# Mutating a helical minibinder against GTP pyrophosphokinase

An arginine, flanked by isoleucine, leucine and methionine on the same helix, puts a positive charge in the middle of a largely hydrophobic site. The site belongs to the target, GTP pyrophosphokinase from Flavobacteriales, whose sequence here may cover just one domain.

Target: MSEEEIEIENKEITKAYKKLLKVSYTTLSDEDKKLIRKAFEVALDGHKDQRRKSGEAYIFHPLAVARIVAQEIGLDGTSIAAALLHDVVEDSETYSINDIEQLFGETVARIVDGLTKISSLSKEQDMNVSLQAENFRKMLLTLNDDVRVIIIKIADRLHNMQTMDLCAPINRLKLLLKHYTFTRP

The starting design was a 68-residue minibinder with two helices joined by a loop.

Starting binder: QKRSEERKKIKKIASKIAMIQLLQIDEIMEELERNGDKKDEEEYEKIMEMLIEKLRELLEFLKEFLRQ

Folding the sequences together gives this model.
Amino acid sequence: MSEEEIEIENKEITKAYKKLLKVSYTTLSDEDKKLIRKAFEVALDGHKDQRRKSGEAYIFHPLAVARIVAQEIGLDGTSIAAALLHDVVEDSETYSINDIEQLFGETVARIVDGLTKISSLSKEQDMNVSLQAENFRKMLLTLNDDVRVIIIKIADRLHNMQTMDLCAPINRLKLLLKHYTFTRP
Amino acid sequence: QKRSEERKKIKKIASKIAMIQLLQIDEIMEELERNGDKKDEEEYEKIMEMLIEKLRELLEFLKEFLRQ
């Protein structure tokens, strides 16, 4: 990318971050705001060389997920920080779950760990149905049951669906939908 | 105290049910990304709207447990 394109992108990243602060400003303590700023800085660093399939800087994804969590759902500052960090451990060679715990405390780290484990289960489900069933059961028995984990994962999926290119064959989708029943919880 | 433990247990069950449905939605999304065909764009948008609607229903269900 040219130097001009990088500068424009950095301005857009800053704009998105300021928008996140704006939508959550009145509900957050000063401590929460510091936590969120630190989470943004870590996420920016952890994703600095990563791009979305669209070509955008990857950081726009965790910023959008955090905005959904803050604005559309109304979760606390801990959840907003966890949303910003949700892919850092999985996608970065720089940060481990232990690093997240030391930087952000046990609660944030526990939520991020839960999100990472859900992502691992989804990838195994795609590869092997028989193995997926056994791993799925084990993960359910050991998964952190904090509701914030599931809600942040749903926000992640909402953003991915809103930005996804819709090109898959309809007949294969109809077959897949026949194998799954969506029941109300 | 007994009610507090029962609500905690129901919270855990609700989280697990929501996760099962989320994983089913994830498989559909992966198929969408892997096997795209623009020929059926309108029907595809209907399926995507249905999946988004289901995700929002799960959110509304789970938000009740955030309030206690």

All structures and binding changes below were computed, and none was measured at the bench. Each mutant was made from the running best and compared with it. Mutated residues always belong to the binder, and the partners they touch belong to the target.

## L32→I

L32, in helix 1, packed against target M164 and L173. The predicted change in binding for L32→I was negligible, so the starting design remained the running best. Isoleucine kept both partners and added C167 and A168, suggesting that either hydrophobic shape suited this spot.

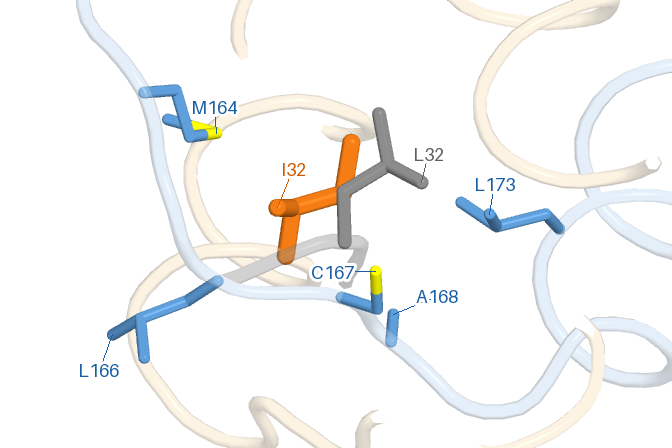
L32→I beside target M164, C167, A168 and L173, with the old side chain gray, the new one orange and target residues blue. In every panel, a dashed line is a polar contact in that particular model; a bond that most other predictions lack is treated as absent in the text.

## D37→R

Loop residue D37 made a backbone-to-backbone hydrogen bond with target C167. D37→R appeared to have no effect on predicted binding and was set aside. Arginine found no steady partner, so the bond had probably contributed little.

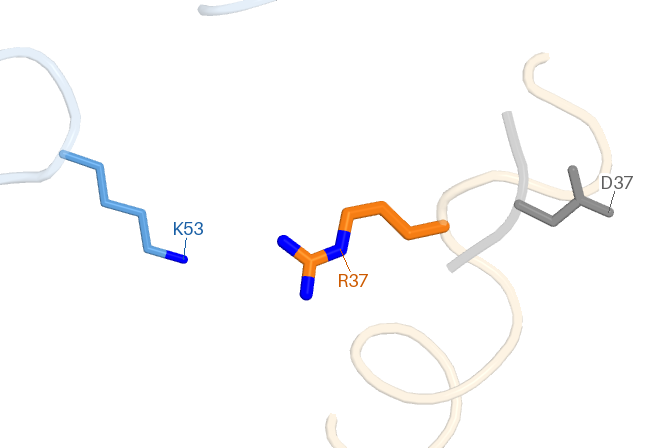
D37→R near target K53, with the old binder laid onto the new pose.

## I17→V, L22→I, D37→N and Y44→F

In helix 1, I17 touched target P185, and L22 touched K153, I154 and R157. D37 bonded to C167, while Y44 in helix 2 lay against L166, C167, A168, I170 and L173 and hydrogen-bonded to the A168 backbone.

With all four mutations, binding held steady in the model, and none was kept. V17 and N37 had no steady contacts, I22 lost R157, and F44, lacking the hydroxyl, retained only L173. These lost contacts seemed dispensable as a group.

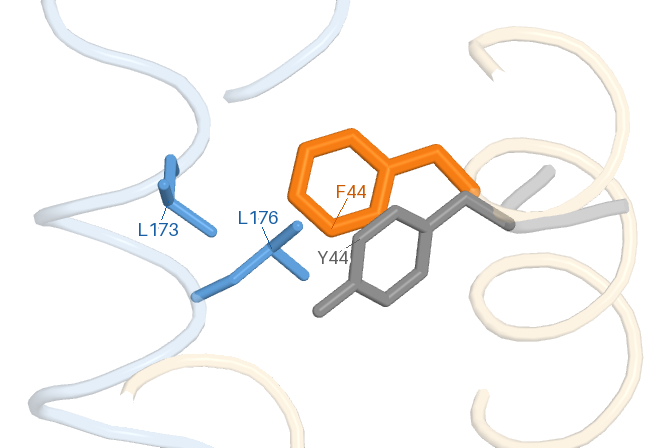
Y44→F near target L173 and L176, with the old binder laid onto the new pose.

## E27→H

E27, in helix 1, packed against and hydrogen-bonded to target Y180. When E27→H was modeled, the complex was essentially unaffected, and the running best stood. Histidine rested on V129 instead, perhaps trading one modest contact for another.

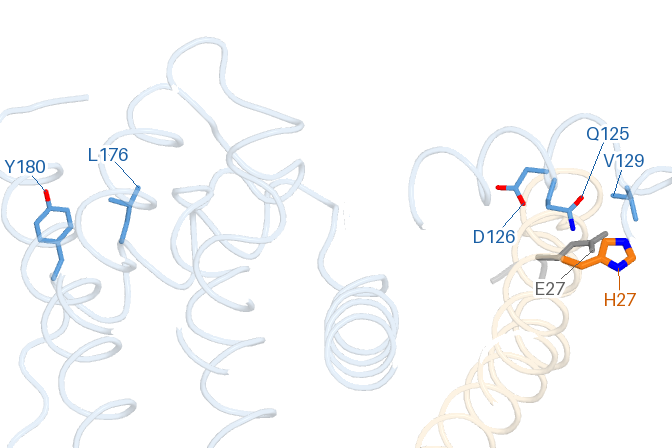
E27→H among target Q125, D126, V129, L176 and Y180.

## K16→P

K16, in helix 1, lay against target L140 and hydrogen-bonded to its backbone. Grafting K16→P onto the running best left its predicted grip unchanged, and the mutation was dropped. Proline made no steady contact. It usually disrupts helices, and the contacts did not explain why it was tolerated.

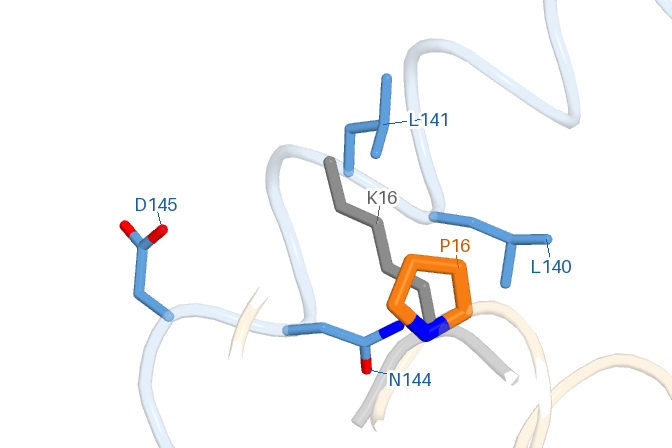
K16→P near target L140, L141, N144 and D145.

## D37→F, K38→L, L55→F and L59→I

Loop residues D37 and K38 both contacted target C167. In helix 2, L55 packed against I154, R157 and L158, and L59 against I73, I151 and I154.

The computed change in binding was negligible, so the set was not kept. The binder shifted, leaving F37 without a steady partner and L38 in a backbone hydrogen bond with R172. F55 added M161, while I59 exchanged I151 for F182. Both helix positions stayed hydrophobic, which may explain the tolerance.

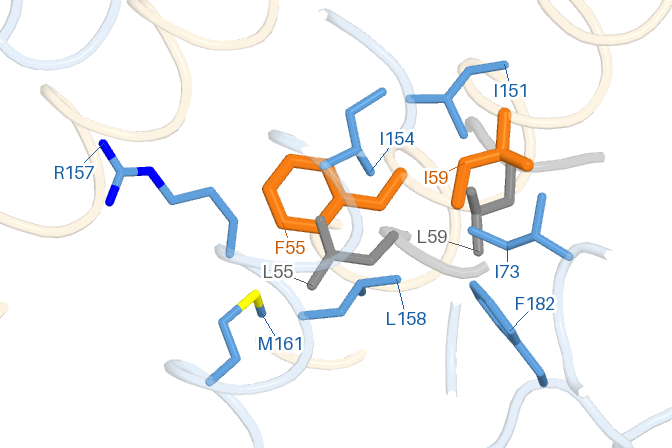
L55→F and L59→I against target I73, I151, I154, R157, L158, M161 and F182.

## E31→Q

E31, in helix 1, formed a salt bridge with target R172 and touched L176. E31→Q appeared to leave predicted binding as it was and was not adopted. The pose moved and the neutral glutamine had no steady contact, implying that this salt bridge was expendable.

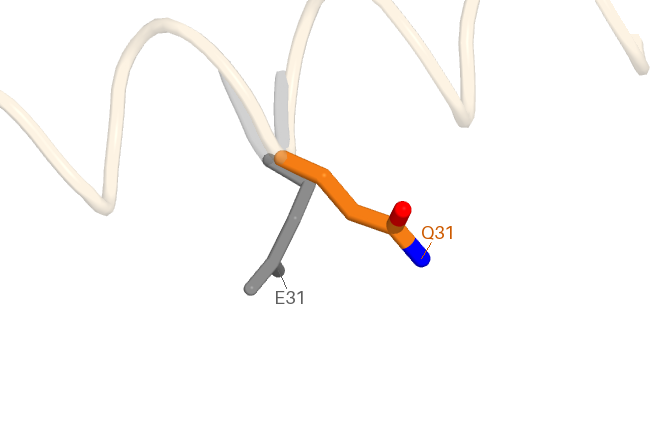
E31→Q, with the old binder laid onto the new pose and no target residue close enough to draw.

## I25→V

I25, in helix 1, packed against target F182. With I25→V, binding rose in the model, and this mutant became the running best. Valine, one carbon smaller, only grazed M161, and some contacts elsewhere disappeared. Reduced crowding was possible, but the contacts did not explain the gain.

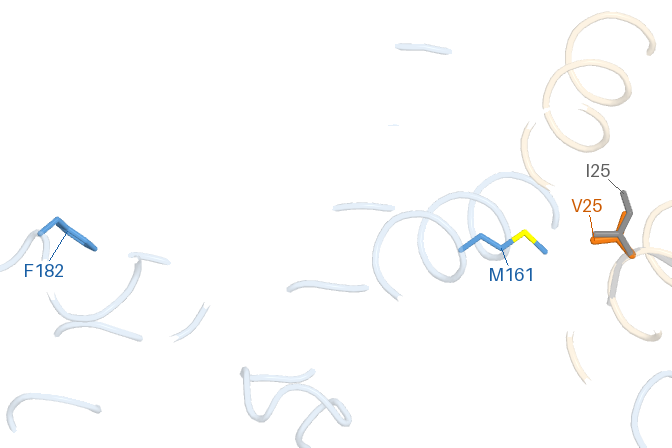
I25→V near target M161 and F182.

## K12→Y

In the running best, K12 of helix 1 packed against target D145 and formed a salt bridge with it. When K12→Y was modeled, the complex was about as stable as before, so lysine stayed. Tyrosine still touched D145 and hydrogen-bonded to the L140 backbone, possibly offsetting the lost charge pair.

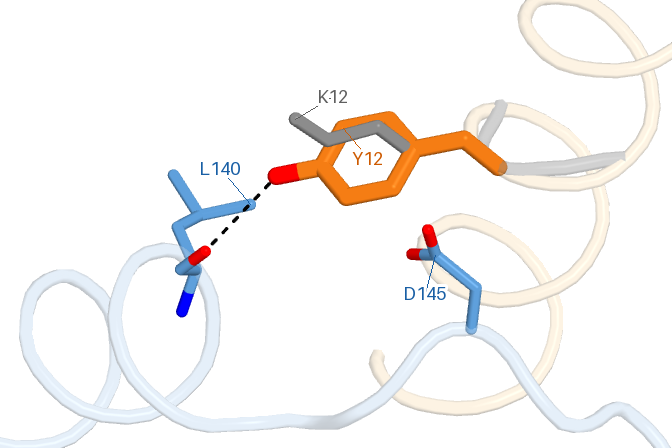
K12→Y near target L140 and D145, with the old binder laid onto the new pose.

## S15→A, A18→L, L55→F and R56→K

In helix 1, S15 hydrogen-bonded to the backbone of target D145, and A18 brushed I150. In helix 2, L55 packed against I154, R157, L158 and M161, and R56 formed a salt bridge with E72.

Grafting these mutations onto the running best greatly loosened its predicted grip, and they were discarded. The binder could not be placed reliably, so no culprit emerged. L55→F had been tolerated in different company, making it unlikely that phenylalanine simply could not fit.

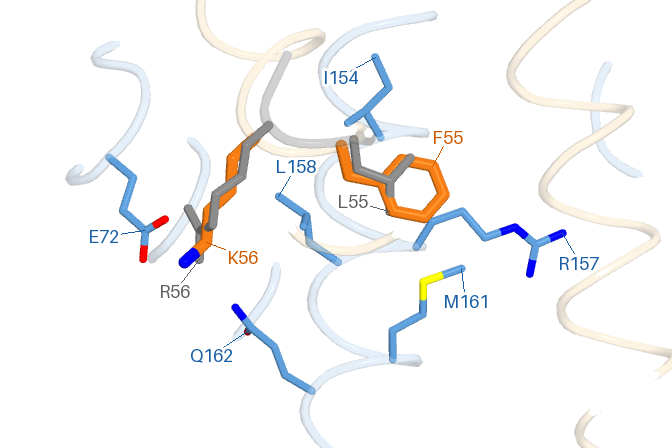
L55→F and R56→K near target E72, I154, R157, L158 and M161, with the mutant laid onto the earlier design's pose.

## I20→L

I20, in helix 1, packed against target L140. The predicted change in binding for I20→L was negligible, and isoleucine was retained. Leucine made no steady contact, so that packing probably carried little of the load.

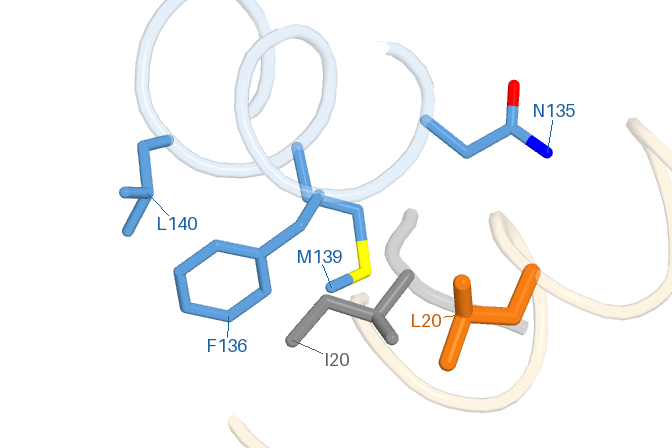
I20→L near target N135, F136, M139 and L140.

## S15→Q, K16→D, M29→Q and L62→A

In helix 1, S15 bonded to the backbone of target D145, K16 touched L141, and M29 packed against R157 and M161. L62, in helix 2, lay against V147, I150 and I151.

The set appeared to impair predicted binding and was rejected. No dependable pose was found. Making M29 polar and shortening L62 could each have cost hydrophobic packing, but this mutant could not separate the four effects.

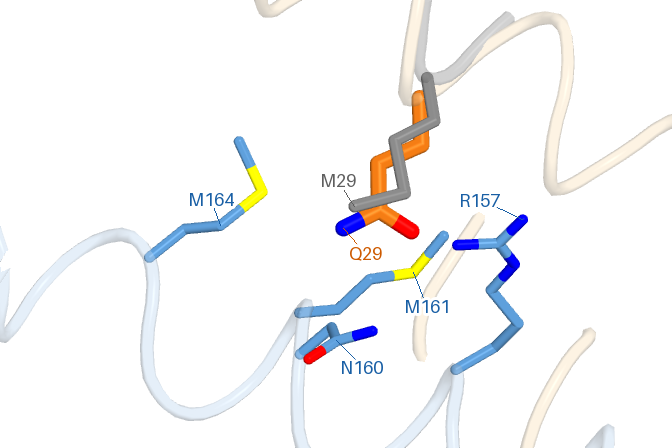
M29→Q near target R157, N160, M161 and M164, with the mutant laid onto the earlier design's pose.

## M29→F, L55→E, L62→K and L66→F

M29 touched target R157 and M161. Along helix 2, L55 covered I154, R157, L158 and M161, L62 covered V147, I150 and I151, and L66 covered L75 and I151.

Binding dropped steeply in the model, and the running best stood. The binder's placement became uncertain. Burying charges at 55 and 62 was a plausible cause, since charged groups give up water at a cost, although the two bulky phenylalanines may have contributed.

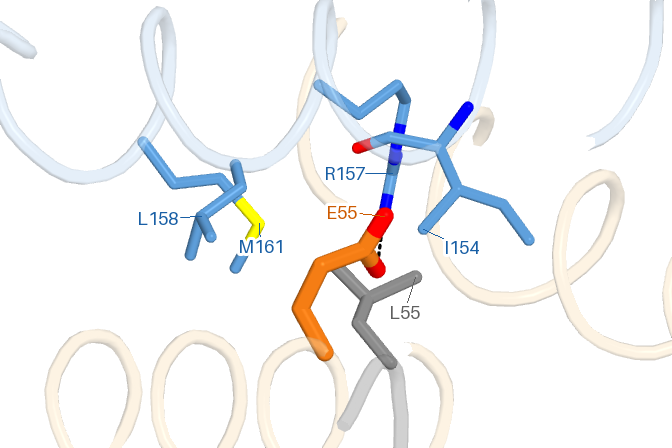
L55→E near target I154, R157, L158 and M161.

## E33→Y

E33, late in helix 1, barely reached target M164. When E33→Y was modeled, the complex was stabilized, and the mutant became the running best. Tyrosine packed against K174 and L177, probably offering a broader nonpolar surface than glutamate. The pose also shifted and binder M19 and L22 lost contacts, so the effect may not have been purely local.

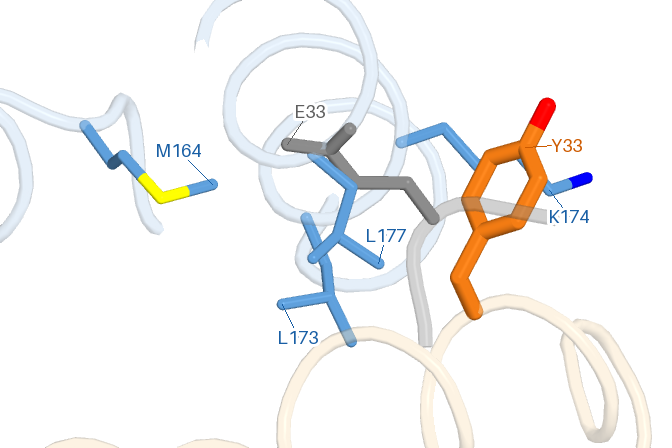
E33→Y near target M164, L173, K174 and L177.

## D26→G

D26, in helix 1, formed a salt bridge with target R157. Grafting D26→G onto the running best severely weakened its predicted grip, so aspartate stayed. The mutant had no trustworthy pose. Glycine removed the arginine's charge partner and also favors helices poorly, and either could have accounted for the loss.

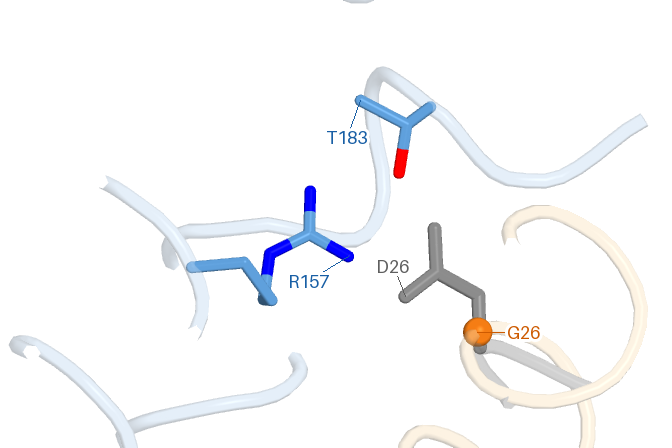
D26→G near target R157 and T183, with the mutant laid onto the earlier design's pose.

## L23→F, G36→V, E41→Y and M48→K

L23 in helix 1 packed against target F136, and loop residue G36 skimmed I170. In helix 2, E41 touched P169 and M48 touched M161.

The predicted change in binding was an increase, and all four mutations entered the running best. In a shifted pose, F23 reached both F136 and M139, V36 grazed L166, and Y41 packed against L166 and C167. K48 lay along L166 and hydrogen-bonded to the backbones of M161 and M164, where carbonyls at a helix end could welcome its amine. Broader packing and these bonds may both have helped, but no mutation could be credited alone.

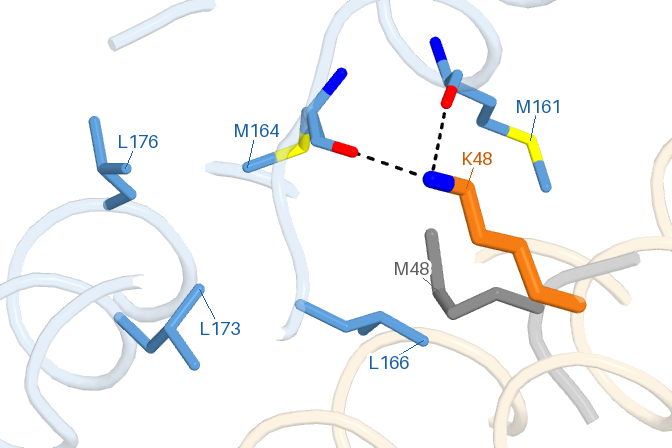
M48→K near target M161, M164, L166, L173 and L176.

## L62→A

L62, in helix 2, still packed against target V147, I150 and I151. L62→A on its own appeared to impair predicted binding severely and was discarded. Alanine reached only I151, probably leaving the hydrophobic patch underfilled. This agreed with both earlier losses involving position 62.

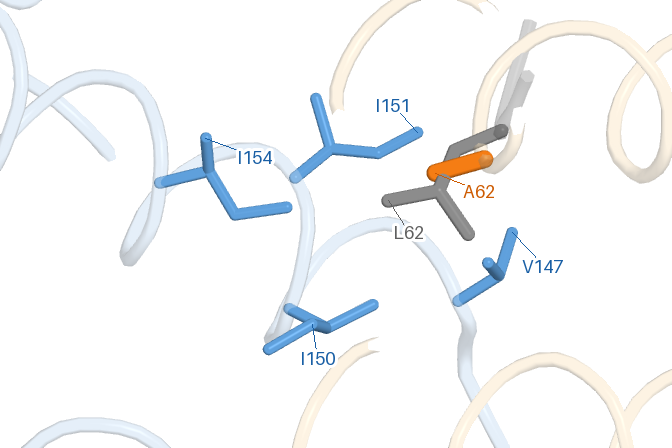
L62→A against target V147, I150, I151 and I154.

## The final design

The overall best carried L23→F, I25→V, E33→Y, G36→V, E41→Y and M48→K. It was predicted to bind far better than the start, with a confidently modeled interface.

Final binder: QKRSEERKKIKKIASKIAMIQLFQVDEIMEELYRNVDKKDYEEYEKIKEMLIEKLRELLEFLKEFLRQ

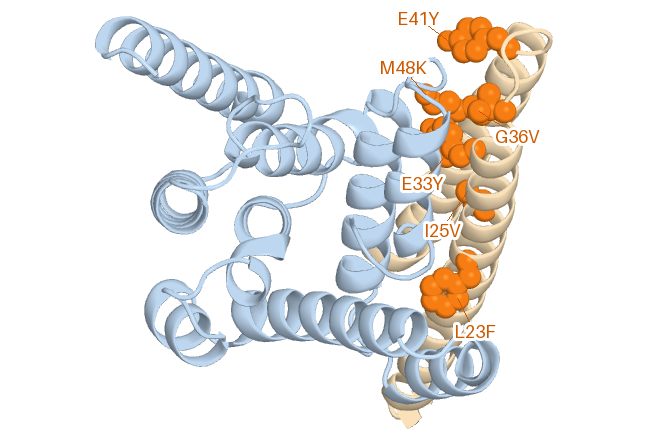
The final complex, with the target pale blue, the binder pale orange and side chains that differ from the start as orange spheres.

## What the target wanted

The predictions favored large aliphatic side chains along binder helix 2. L55, L59, L62 and L66 covered a hydrophobic strip that included target I73, L75, V147, I150, I151, I154 and L158, with the evidence clearest for L62. In helix 1, they favored aspartate at 26 opposite target R157 and valine over isoleucine at 25.

Around that core, they favored tyrosine at binder position 33, which finally lay on target M164 and L166. F23 against target F136 and M139, Y41 against L166 and C167, and K48 at the M161 and M164 backbones were supported only as a group with V36.

Binder positions 12, 20, 27, 31, 32 and 37 tolerated the replacements tried. The predictions argued against shrinking L62, placing glycine at 26 and, less directly, putting charges into the hydrophobic strip.